A nanobody against an ArnR1-like winged helix-turn-helix protein

An arginine projects from the C-terminal helix of this target, an ArnR1-like winged helix-turn-helix domain-containing protein, with glutamates on one side and hydrophobic residues on the other. All structures and outcomes described here came from a structural model and remain likely but untested predictions.

Target: MVVKRRSRLEVIMDIMFLIQSKGGKVKPTHILYGANLSHGVLKENLDFLISKDFIRRIGDDKRIFYEITKEGLSQINEFRRIQKFKNAFGID

Starting nanobody: QVKLEESGGGLVQAGRSLRLSCAASEHLSDILIMGWFRQAPGKERESVAVIIIIIDDTSYADSVKGRFTISRDNAKKTLYLQMNSLKPEDTAVYYCAAVLYGGSDKLSWGQGTQVTVSS

Predicted structure:
């Protein structure tokens, strides 16, 4: 069986849902394993999400956490709307 | 709701290029998802190219990959479709569609622009 790679939207949503499900604050290693990512993909997507203020980095170099922002919570709802439109748009 | 107006269609020889424009009534940052559809005579409307604006994620139908490119100009509130290496099979009415952030789940549609590719 061939495992289909996740879309960029799916990866972003998996990261944000994981942070939300862990009480809104999570270590990077929990995201890495919980969302089944490589270190490179994780860094790219965390940098993107921070740049959009959907998550923020807190703590110091030894105890880094990521937490979802109020803007990020609102954006999760909009991403869910996009998932609904994928079938109507006829592309994966 | 957003108002959309397509332009740039016409008659073009196979192998040539056209660029379609879709002018929106709202700033593109207020648009959640936007894209191009087409409908050939006697066929169902099909998606051609889609962009999720906030994450800048583009997707294309297999039949147009490598030939068509979606792009945008935020200052002009305009989405573009660059159509290269046109084939007679690309002949259709092309429509722009969009959904706003926080708005209705109903797609807003333009009136369409005709593209005819002669062999």
């Amino acid at each position: 069986m061939v495992v289909k790679r996740r879309s960029r939207l799916e990866v972003i949503m998996d990261i944000m849902f994981l942070i939300q499900s862990k009480g809104g604050k999570v270590k990077p290693t929990h995201i890495l394993y919980g969302a089944n990512l490589s270190h490179g993909v994780l860094k790219e997507n965390l940098d993107f999400l921070i740049s959009k203020d959907f998550i923020r980095r807190i703590g110091d170099d030894k105890r880094i956490f990521y937490e979802i922002t109020k803007e990020g919570l609102s954006q999760i709802n909009e991403f869910r709307r996009i998932q609904k439109f994928k079938n109507a748009f006829g592309i994966d | 709701q957003v108002k959309l107006e397509e332009s740039g269609g016409g008659l073009v020889q196979a192998g040539r290029s056209l660029r379609l424009s879709c002018a929106a009534s709202e700033h593109l940052s207020d648009i959640l998802i936007m894209g191009w559809f087409r409908q050939a005579p006697g066929k169902e409307r099909e998606s051609v190219a889609v962009i999720i604006i906030i994450i800048d994620d583009t997707s294309y139908a297999d039949s147009v990959k490598g030939r068509f490119t979606i792009s945008r100009d935020n200052a002009k509130k305009t989405l573009y479709l660059q159509m290269n290496s046109l084939k007679p099979e690309d002949t259709a009415v092309y429509y722009c569609a969009a959904v706003l952030y926080g708005g209705s789940d109903k797609l807003s549609w333009g009136q369409g622009t005709q593209v005819t590719v002669s062999s």

Numbering is sequential along each chain, without an antibody scheme. Initially, the binder's CDR3 ran along target Q75, E78, R81 and F85. Its CDR2 covered a greasy patch formed by target L9, I12, F48, F54 and F79, and its framework met target F89 and I91. Each candidate was made from, and compared with, the best design so far, called the incumbent. Changes always refer to the binder.

1. V99→A + Y101→K altered two CDR3 residues: the valine lay against target F85, and the tyrosine hydrogen-bonded to target Q75 while resting on E78. Predicted affinity held level, and the starting design stayed. Alanine still reached F85, whereas lysine only grazed E78 and R81. The tyrosine's contacts therefore seemed dispensable in this setting.

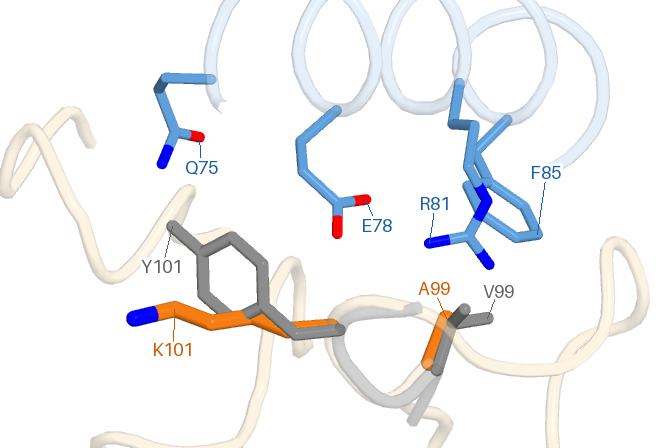
Y101→K and V99→A are shown with target Q75, E78, R81 and F85, with old side chains gray, new ones orange and target residues blue. Dashes in these pictures mark polar contacts in a single prediction; the discussion ignores those that don't recur across predictions.

2. I54→W + Y101→K + S104→K replaced a CDR2 isoleucine touching target K52, F54 and F79, the tyrosine at target Q75, and a serine whose backbone bonded to target R81. The modelled interaction got weaker. Tryptophan nestled among target F48, F54 and F79, and the R81 bond survived. Since K101 had been tolerated, suspicion fell on the tryptophan's bulk or the positive charge near R81.

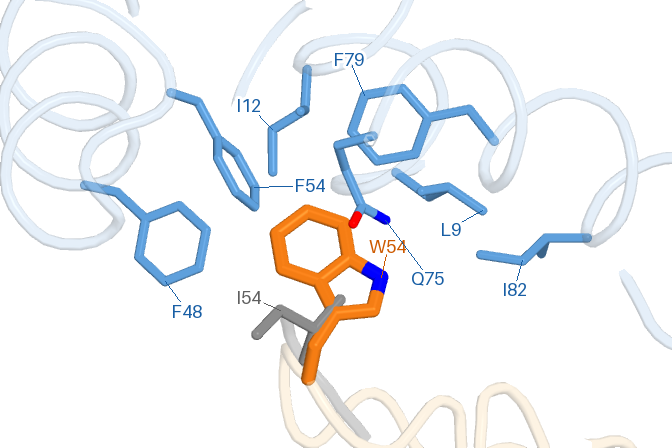
I54→W is shown among target L9, I12, F48, F54 and F79.

3. I33→S + I52→V trimmed a CDR1 contact with target F89 and a CDR2 contact with target L9 and I82. In silico, the candidate tied with the incumbent and was set aside. Serine met I82, valine shifted to target F79, and binder D57 engaged target R8 and L9, perhaps compensating for the smaller side chains.

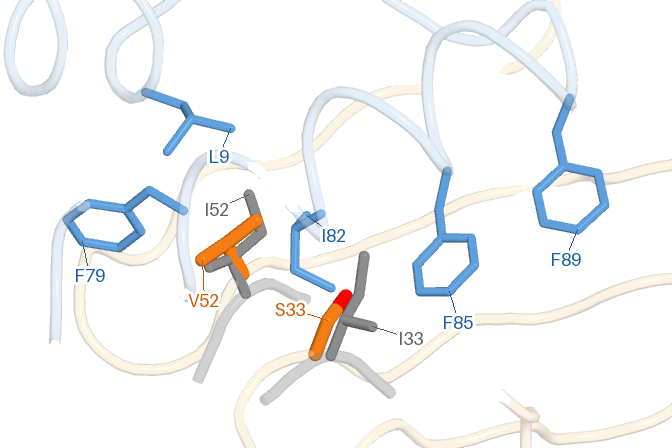
I52→V and I33→S appear with target L9, F79, I82 and F89.

4. I52→T + Y101→F + G102→A + S104→D changed the isoleucine on target L9 and I82, the tyrosine at target Q75, and two residues whose backbones bonded to target E78 and R81. Predicted affinity fell. Both backbone bonds persisted, but threonine lost L9, and phenylalanine, lacking a hydroxyl, could not hydrogen-bond to Q75. Either loss may have contributed.

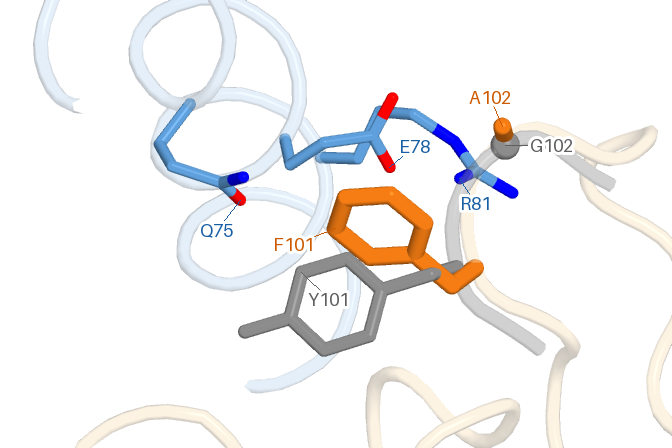
Y101→F and G102→A are drawn beside target Q75, E78 and R81.

5. G103→L + D105→N exchanged two CDR3 partners of target R81: the glycine bonded through its backbone, and the aspartate formed a salt bridge while also touching target F85. The modelled interaction was essentially unchanged, so the incumbent remained. Leucine preserved the backbone bond, while asparagine merely brushed both target residues. The salt bridge was apparently not essential, as is common for exposed ion pairs.

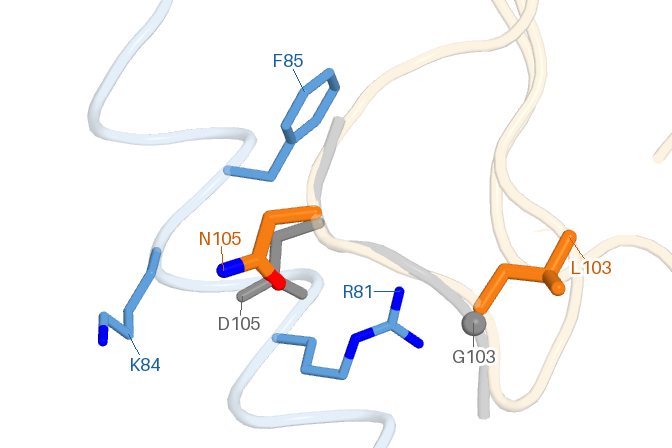
D105→N and G103→L are shown near target R81, K84 and F85.

6. D30→N + I55→T + Y101→R + G102→R involved a CDR1 residue without steady contacts, an isoleucine set against target L9, I12, F48 and F79, and the CDR3 pair at target Q75 and E78. This candidate underperformed in silico. Binder R101 bonded to Q75 and formed a salt bridge with E78, but R102 lost the backbone bond to E78, and threonine scarcely reached the patch. Together, these losses may have outweighed the new ion pair.

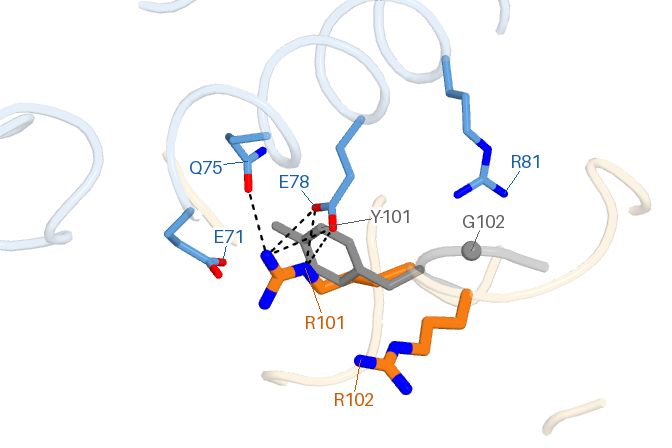
Y101→R and G102→R appear with target E71, Q75, E78 and R81.

7. L32→G + I52→S + I54→S shortened a CDR1 leucine lying across target E78, R81 and I82, and two CDR2 isoleucines touching target L9, I82, K52, F54 and F79. The result was a weaker modelled interaction. Glycine made no lasting contact, and binder I55 slipped off target L9 and I12. Binder S54 hydrogen-bonded to target K52 and Q75, probably poor compensation for so much lost nonpolar contact.

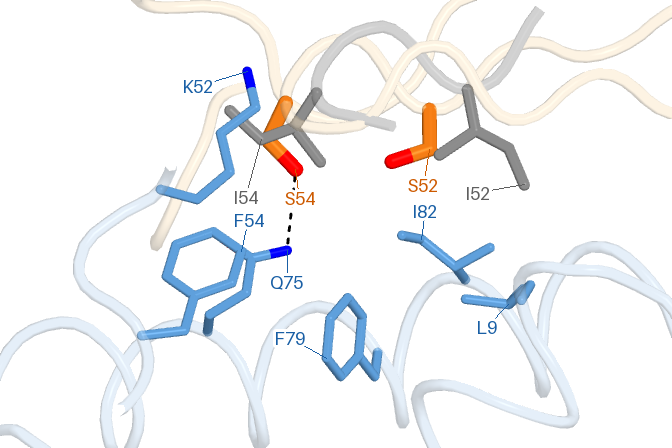
I54→S and I52→S are drawn with target L9, K52, F54, Q75, F79 and I82.

8. M34→I + I54→S + I55→Q + G102→Y changed a CDR1 residue with no steady contact, two isoleucines on the target's greasy patch, and the glycine bonded to target E78. Predicted affinity fell sharply. Binder S54 and Q55 ended up near E78, and binder Y101 lost target Q75. With both neighbours polar, the CDR2 tip had seemingly abandoned the patch.

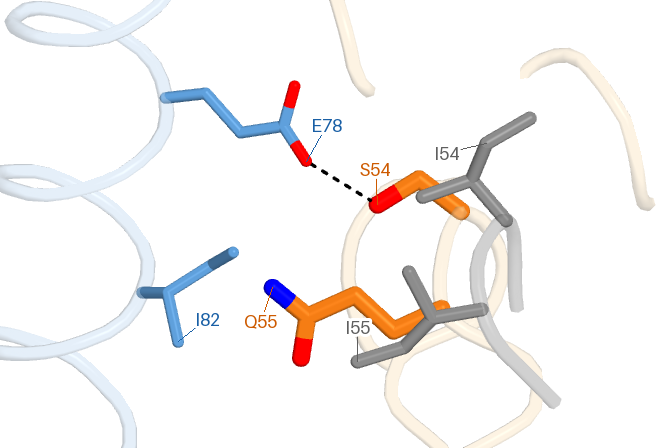
I55→Q and I54→S are shown with target E78 and I82, the old binder laid onto the new pose.

9. I33→F + Y101→F placed phenylalanines where the binder had touched target F89 and hydrogen-bonded to target Q75. The incumbent outperformed this candidate in silico. Binder F33 met target F85 instead of F89, and F101 kept only target E78. Lysine had also forfeited Q75 without evident cost, so the missing hydrogen bond was an incomplete explanation.

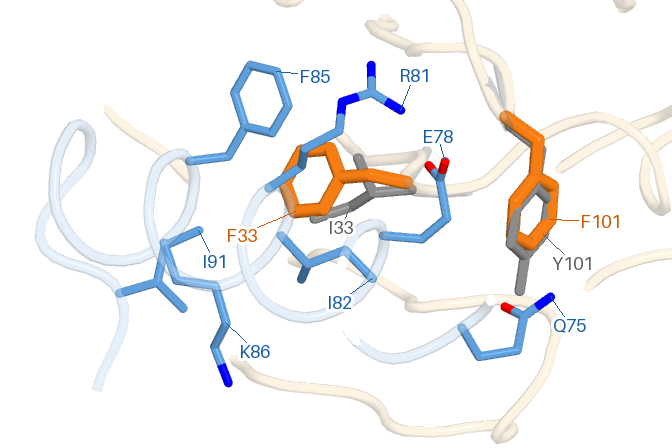
Y101→F and I33→F appear with target Q75, E78, I82 and F85.

10. Y101→W + G103→D + S104→V altered the tyrosine at target Q75 and E78, and two residues whose backbones held target R81. The candidate underperformed severely in silico. The model could not place it reliably on the target, leaving no contacts to interpret. The combination may have disturbed the shape of CDR3.

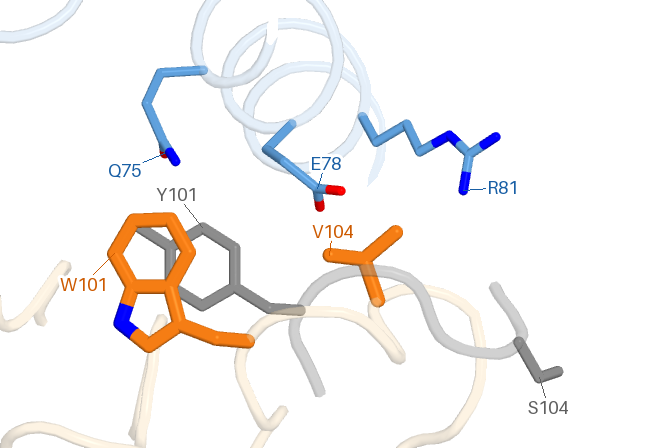
Y101→W and S104→V are shown with target Q75, E78 and R81.

11. V50→I + V99→W + L107→I reshaped a CDR2 contact with target F89 and I91, and CDR3 contacts with target F85 and F89. Predicted affinity dropped. All three new side chains touched F85 and none touched F89, while binder Y101 lost target Q75. Added bulk around F85 may have displaced the neighbouring contacts.

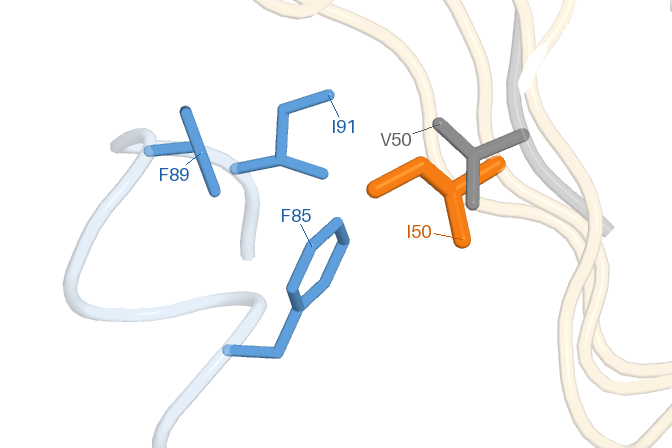
V50→I is drawn against target F85, F89 and I91.

12. I54→V + Y101→I + G102→V put β-branched residues at positions that had touched target K52, F54 and F79, Q75, and E78, respectively. The modelled interaction weakened. Binder V54 bonded to K52 through the backbone but left the aromatic rings, suggesting it was too short. In CDR3, the Q75 bond vanished, as did the backbone bonds from positions 102 and 103.

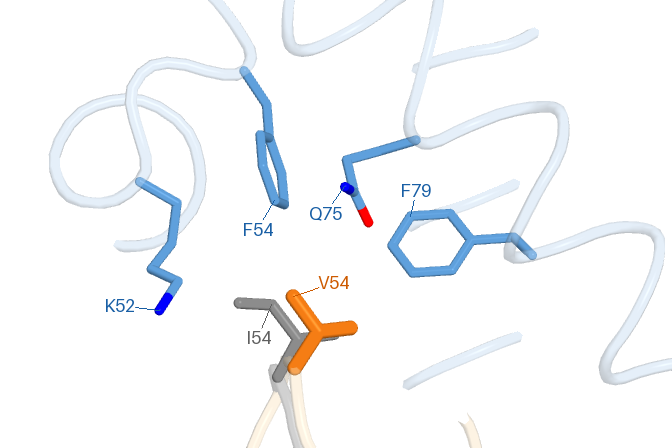
I54→V is shown with target K52, F54, Q75 and F79.

13. L32→F + V50→A + D57→L + G102→V changed residues touching target E78, R81 and I82, resting on F89 and I91, skimming R8, and bonding to E78, respectively. Again, predicted affinity declined. The first two kept their partners, and leucine gained target R8 and L9. However, binder I55 left target L9 and I12, and positions 102 and 103 lost their backbone bonds, as in candidate 12. Valine may have restricted the CDR3 turn.

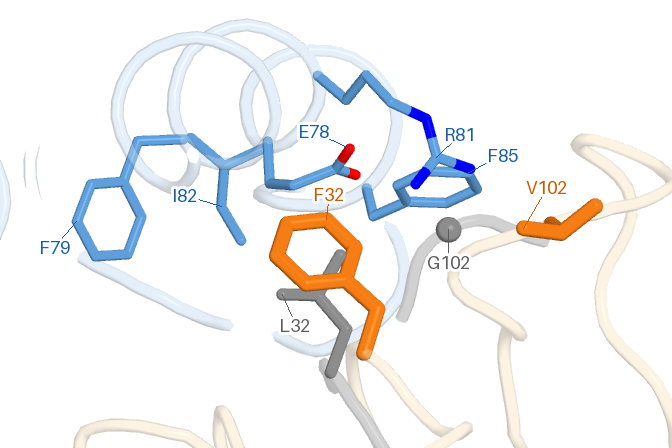
L32→F and G102→V appear with target E78, R81, I82 and F85.

14. I52→Y + Y101→R replaced the isoleucine on target L9 and I82 and the tyrosine at target Q75 and E78. The modelled interaction got stronger, and this candidate became the incumbent. Binder Y52 spread across target I82, K86 and F89, while R101 kept the Q75 bond and formed a salt bridge with target E71. Arginine's reach and charge plausibly suited this acidic stretch, although either change could have supplied the gain.

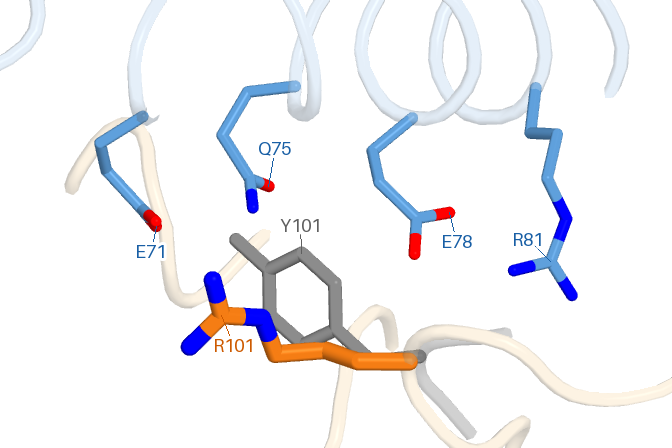
Y101→R is shown with target E71, Q75, E78 and R81.

15. Y52→I + R101→P removed the ring on target I82, K86 and F89 and the arginine bonded to target E71 and Q75. This candidate underperformed the new incumbent in silico. Isoleucine touched target L9, I82 and K86, but proline made only glancing contacts. Unable to donate a hydrogen bond, and liable to constrain the loop, proline was the likelier cause.

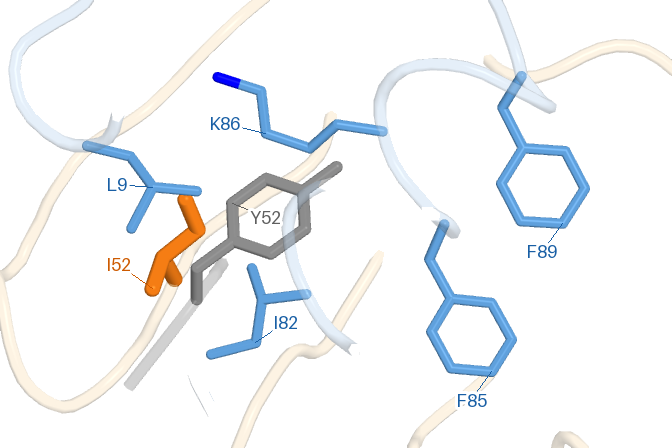
Y52→I is drawn with target L9, I82, K86 and F89.

16. S29→E + I54→L + I55→T + G102→R changed a CDR1 serine without steady contacts, isoleucines now touching target F79 and I82 (the second also R8, L9 and I12), and the glycine bonded to target E78. Predicted affinity went down. Leucine reached target F48, F54 and F79, threonine lay on R8 and L9, and arginine bonded to target E71 and S74. Positions 102 and 103 lost their backbone bonds, a possible reason for the decline.

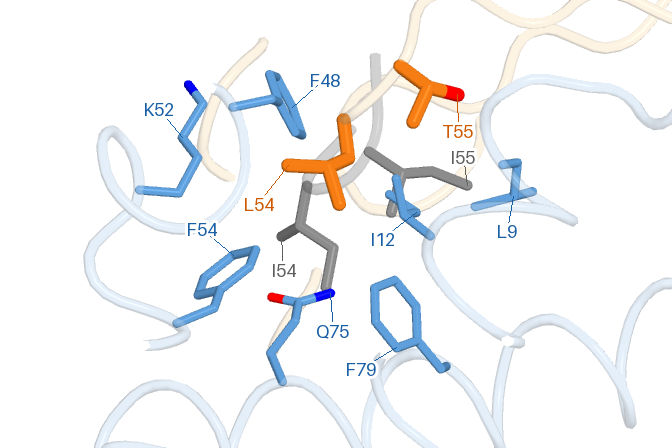
I54→L and I55→T appear with target L9, I12, F48, F54 and F79.

17. Y52→S + L100→Y + D105→R replaced the ring on target I82, K86 and F89, a leucine whose backbone bonded to target R81, and the aspartate paired with R81. The modelled interaction became much weaker. Serine retained only I82, tyrosine had no stable partner, and binder R105 sat near target K84. Charge repulsion probably compounded the lost contacts.

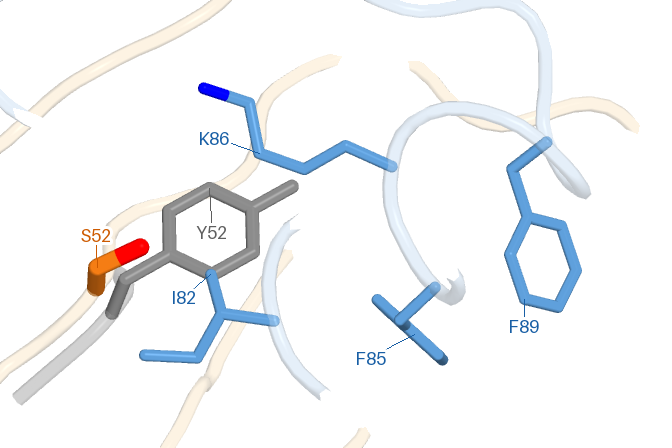
Y52→S is shown with target I82, F85, K86 and F89.

18. I54→L + I55→T + S104→D revisited the isoleucines on target F79 and I82, along with the serine whose backbone held target R81. Predicted affinity rose, and the candidate took over as incumbent. Leucine fitted against target F48, K52, F54 and F79, threonine touched L9, and binder D57 bonded to the L9 backbone, although binder R101 lost target E71. Aspartate kept the R81 bond and perhaps complemented its charge. Candidate 16 shared both CDR2 changes, so the difference lay at position 29, 102 or 104.

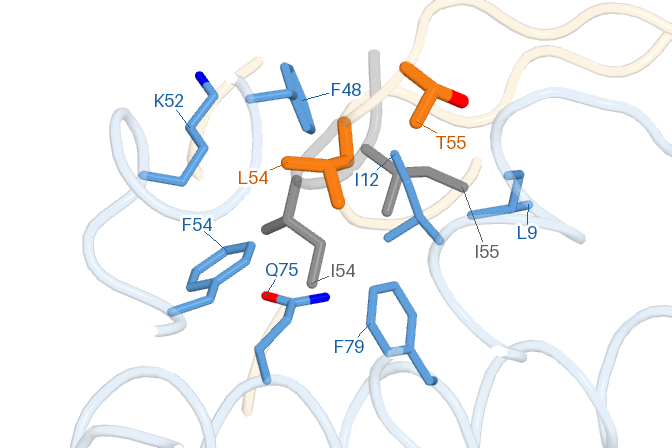
I54→L and I55→T are drawn with target L9, F48, K52, F54 and F79.

19. Y52→I + I53→P + V99→A + G102→R changed the tyrosine now on target L9 and I82, a CDR2 residue without steady contacts, the valine on target F85, and the glycine bonded to target E78. The candidate outperformed the incumbent in silico and replaced it. Isoleucine and alanine kept their predecessors' partners, and proline, still out of contact, may have stiffened CDR2. Binder R102 formed a salt bridge with target E71 while preserving the E78 backbone bond, a combination absent from candidates 6 and 16 that may explain the gain.

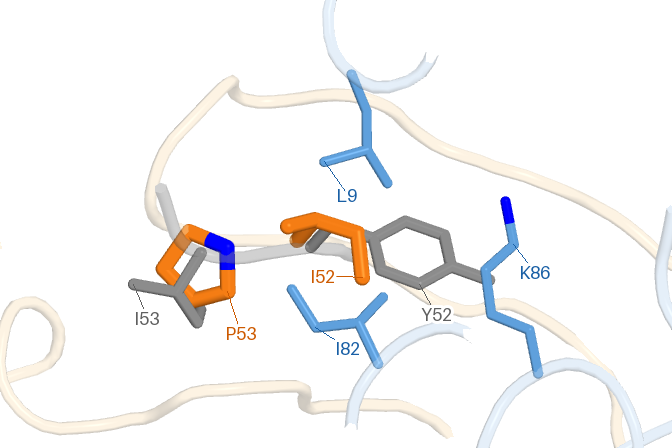
Y52→I and I53→P appear with target L9, I82 and K86.

Candidate 19 was the best overall, with a confidently modelled interface and far higher predicted affinity than the start. It carried I53→P + I54→L + I55→T + V99→A + Y101→R + G102→R + S104→D.

Final nanobody: QVKLEESGGGLVQAGRSLRLSCAASEHLSDILIMGWFRQAPGKERESVAVIIPLTDDTSYADSVKGRFTISRDNAKKTLYLQMNSLKPEDTAVYYCAAALRRGDDKLSWGQGTQVTVSS

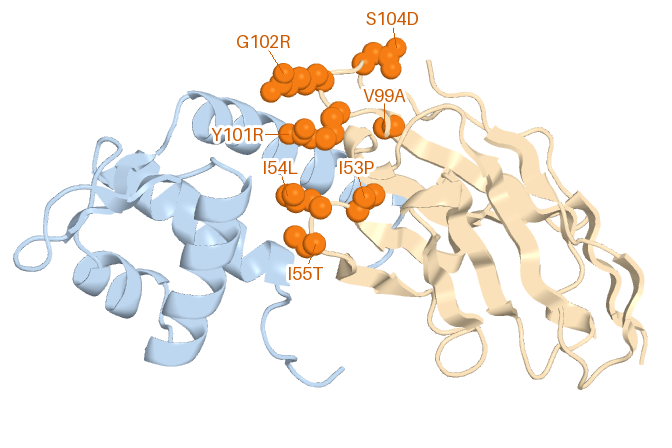
The final complex is shown with the target pale blue, the binder pale orange and side chains that differ from the start as orange spheres.

The predictions favored a CDR3 that held target R81 through the backbone of binder positions 100, 103 and 104, and target E78 through that of 102. Its charges mirrored the helix: arginines at 101 and 102 toward target E71 and Q75, and aspartates at 104 and 105 toward R81 and K84. Arginine at 102 accompanied a gain only when the backbone bonds survived.

Elsewhere, the predictions favored mostly nonpolar contact: isoleucine or tyrosine at binder 52 on target I82, leucine at 54 among the target's phenylalanines, and binder L32, I33, F37, V50, A99 and L107 covering the helix through F85 and F89. Threonine sufficed at 55, beside a D57 that bonded to target S7 and L9. Because changes came in groups, the warnings are tentative: avoid serine at binder 52 or 54, a wholly polar CDR2 tip, tryptophan at 99, proline or nonpolar replacements at 101, valine at 102, and positive charge at 104 or 105.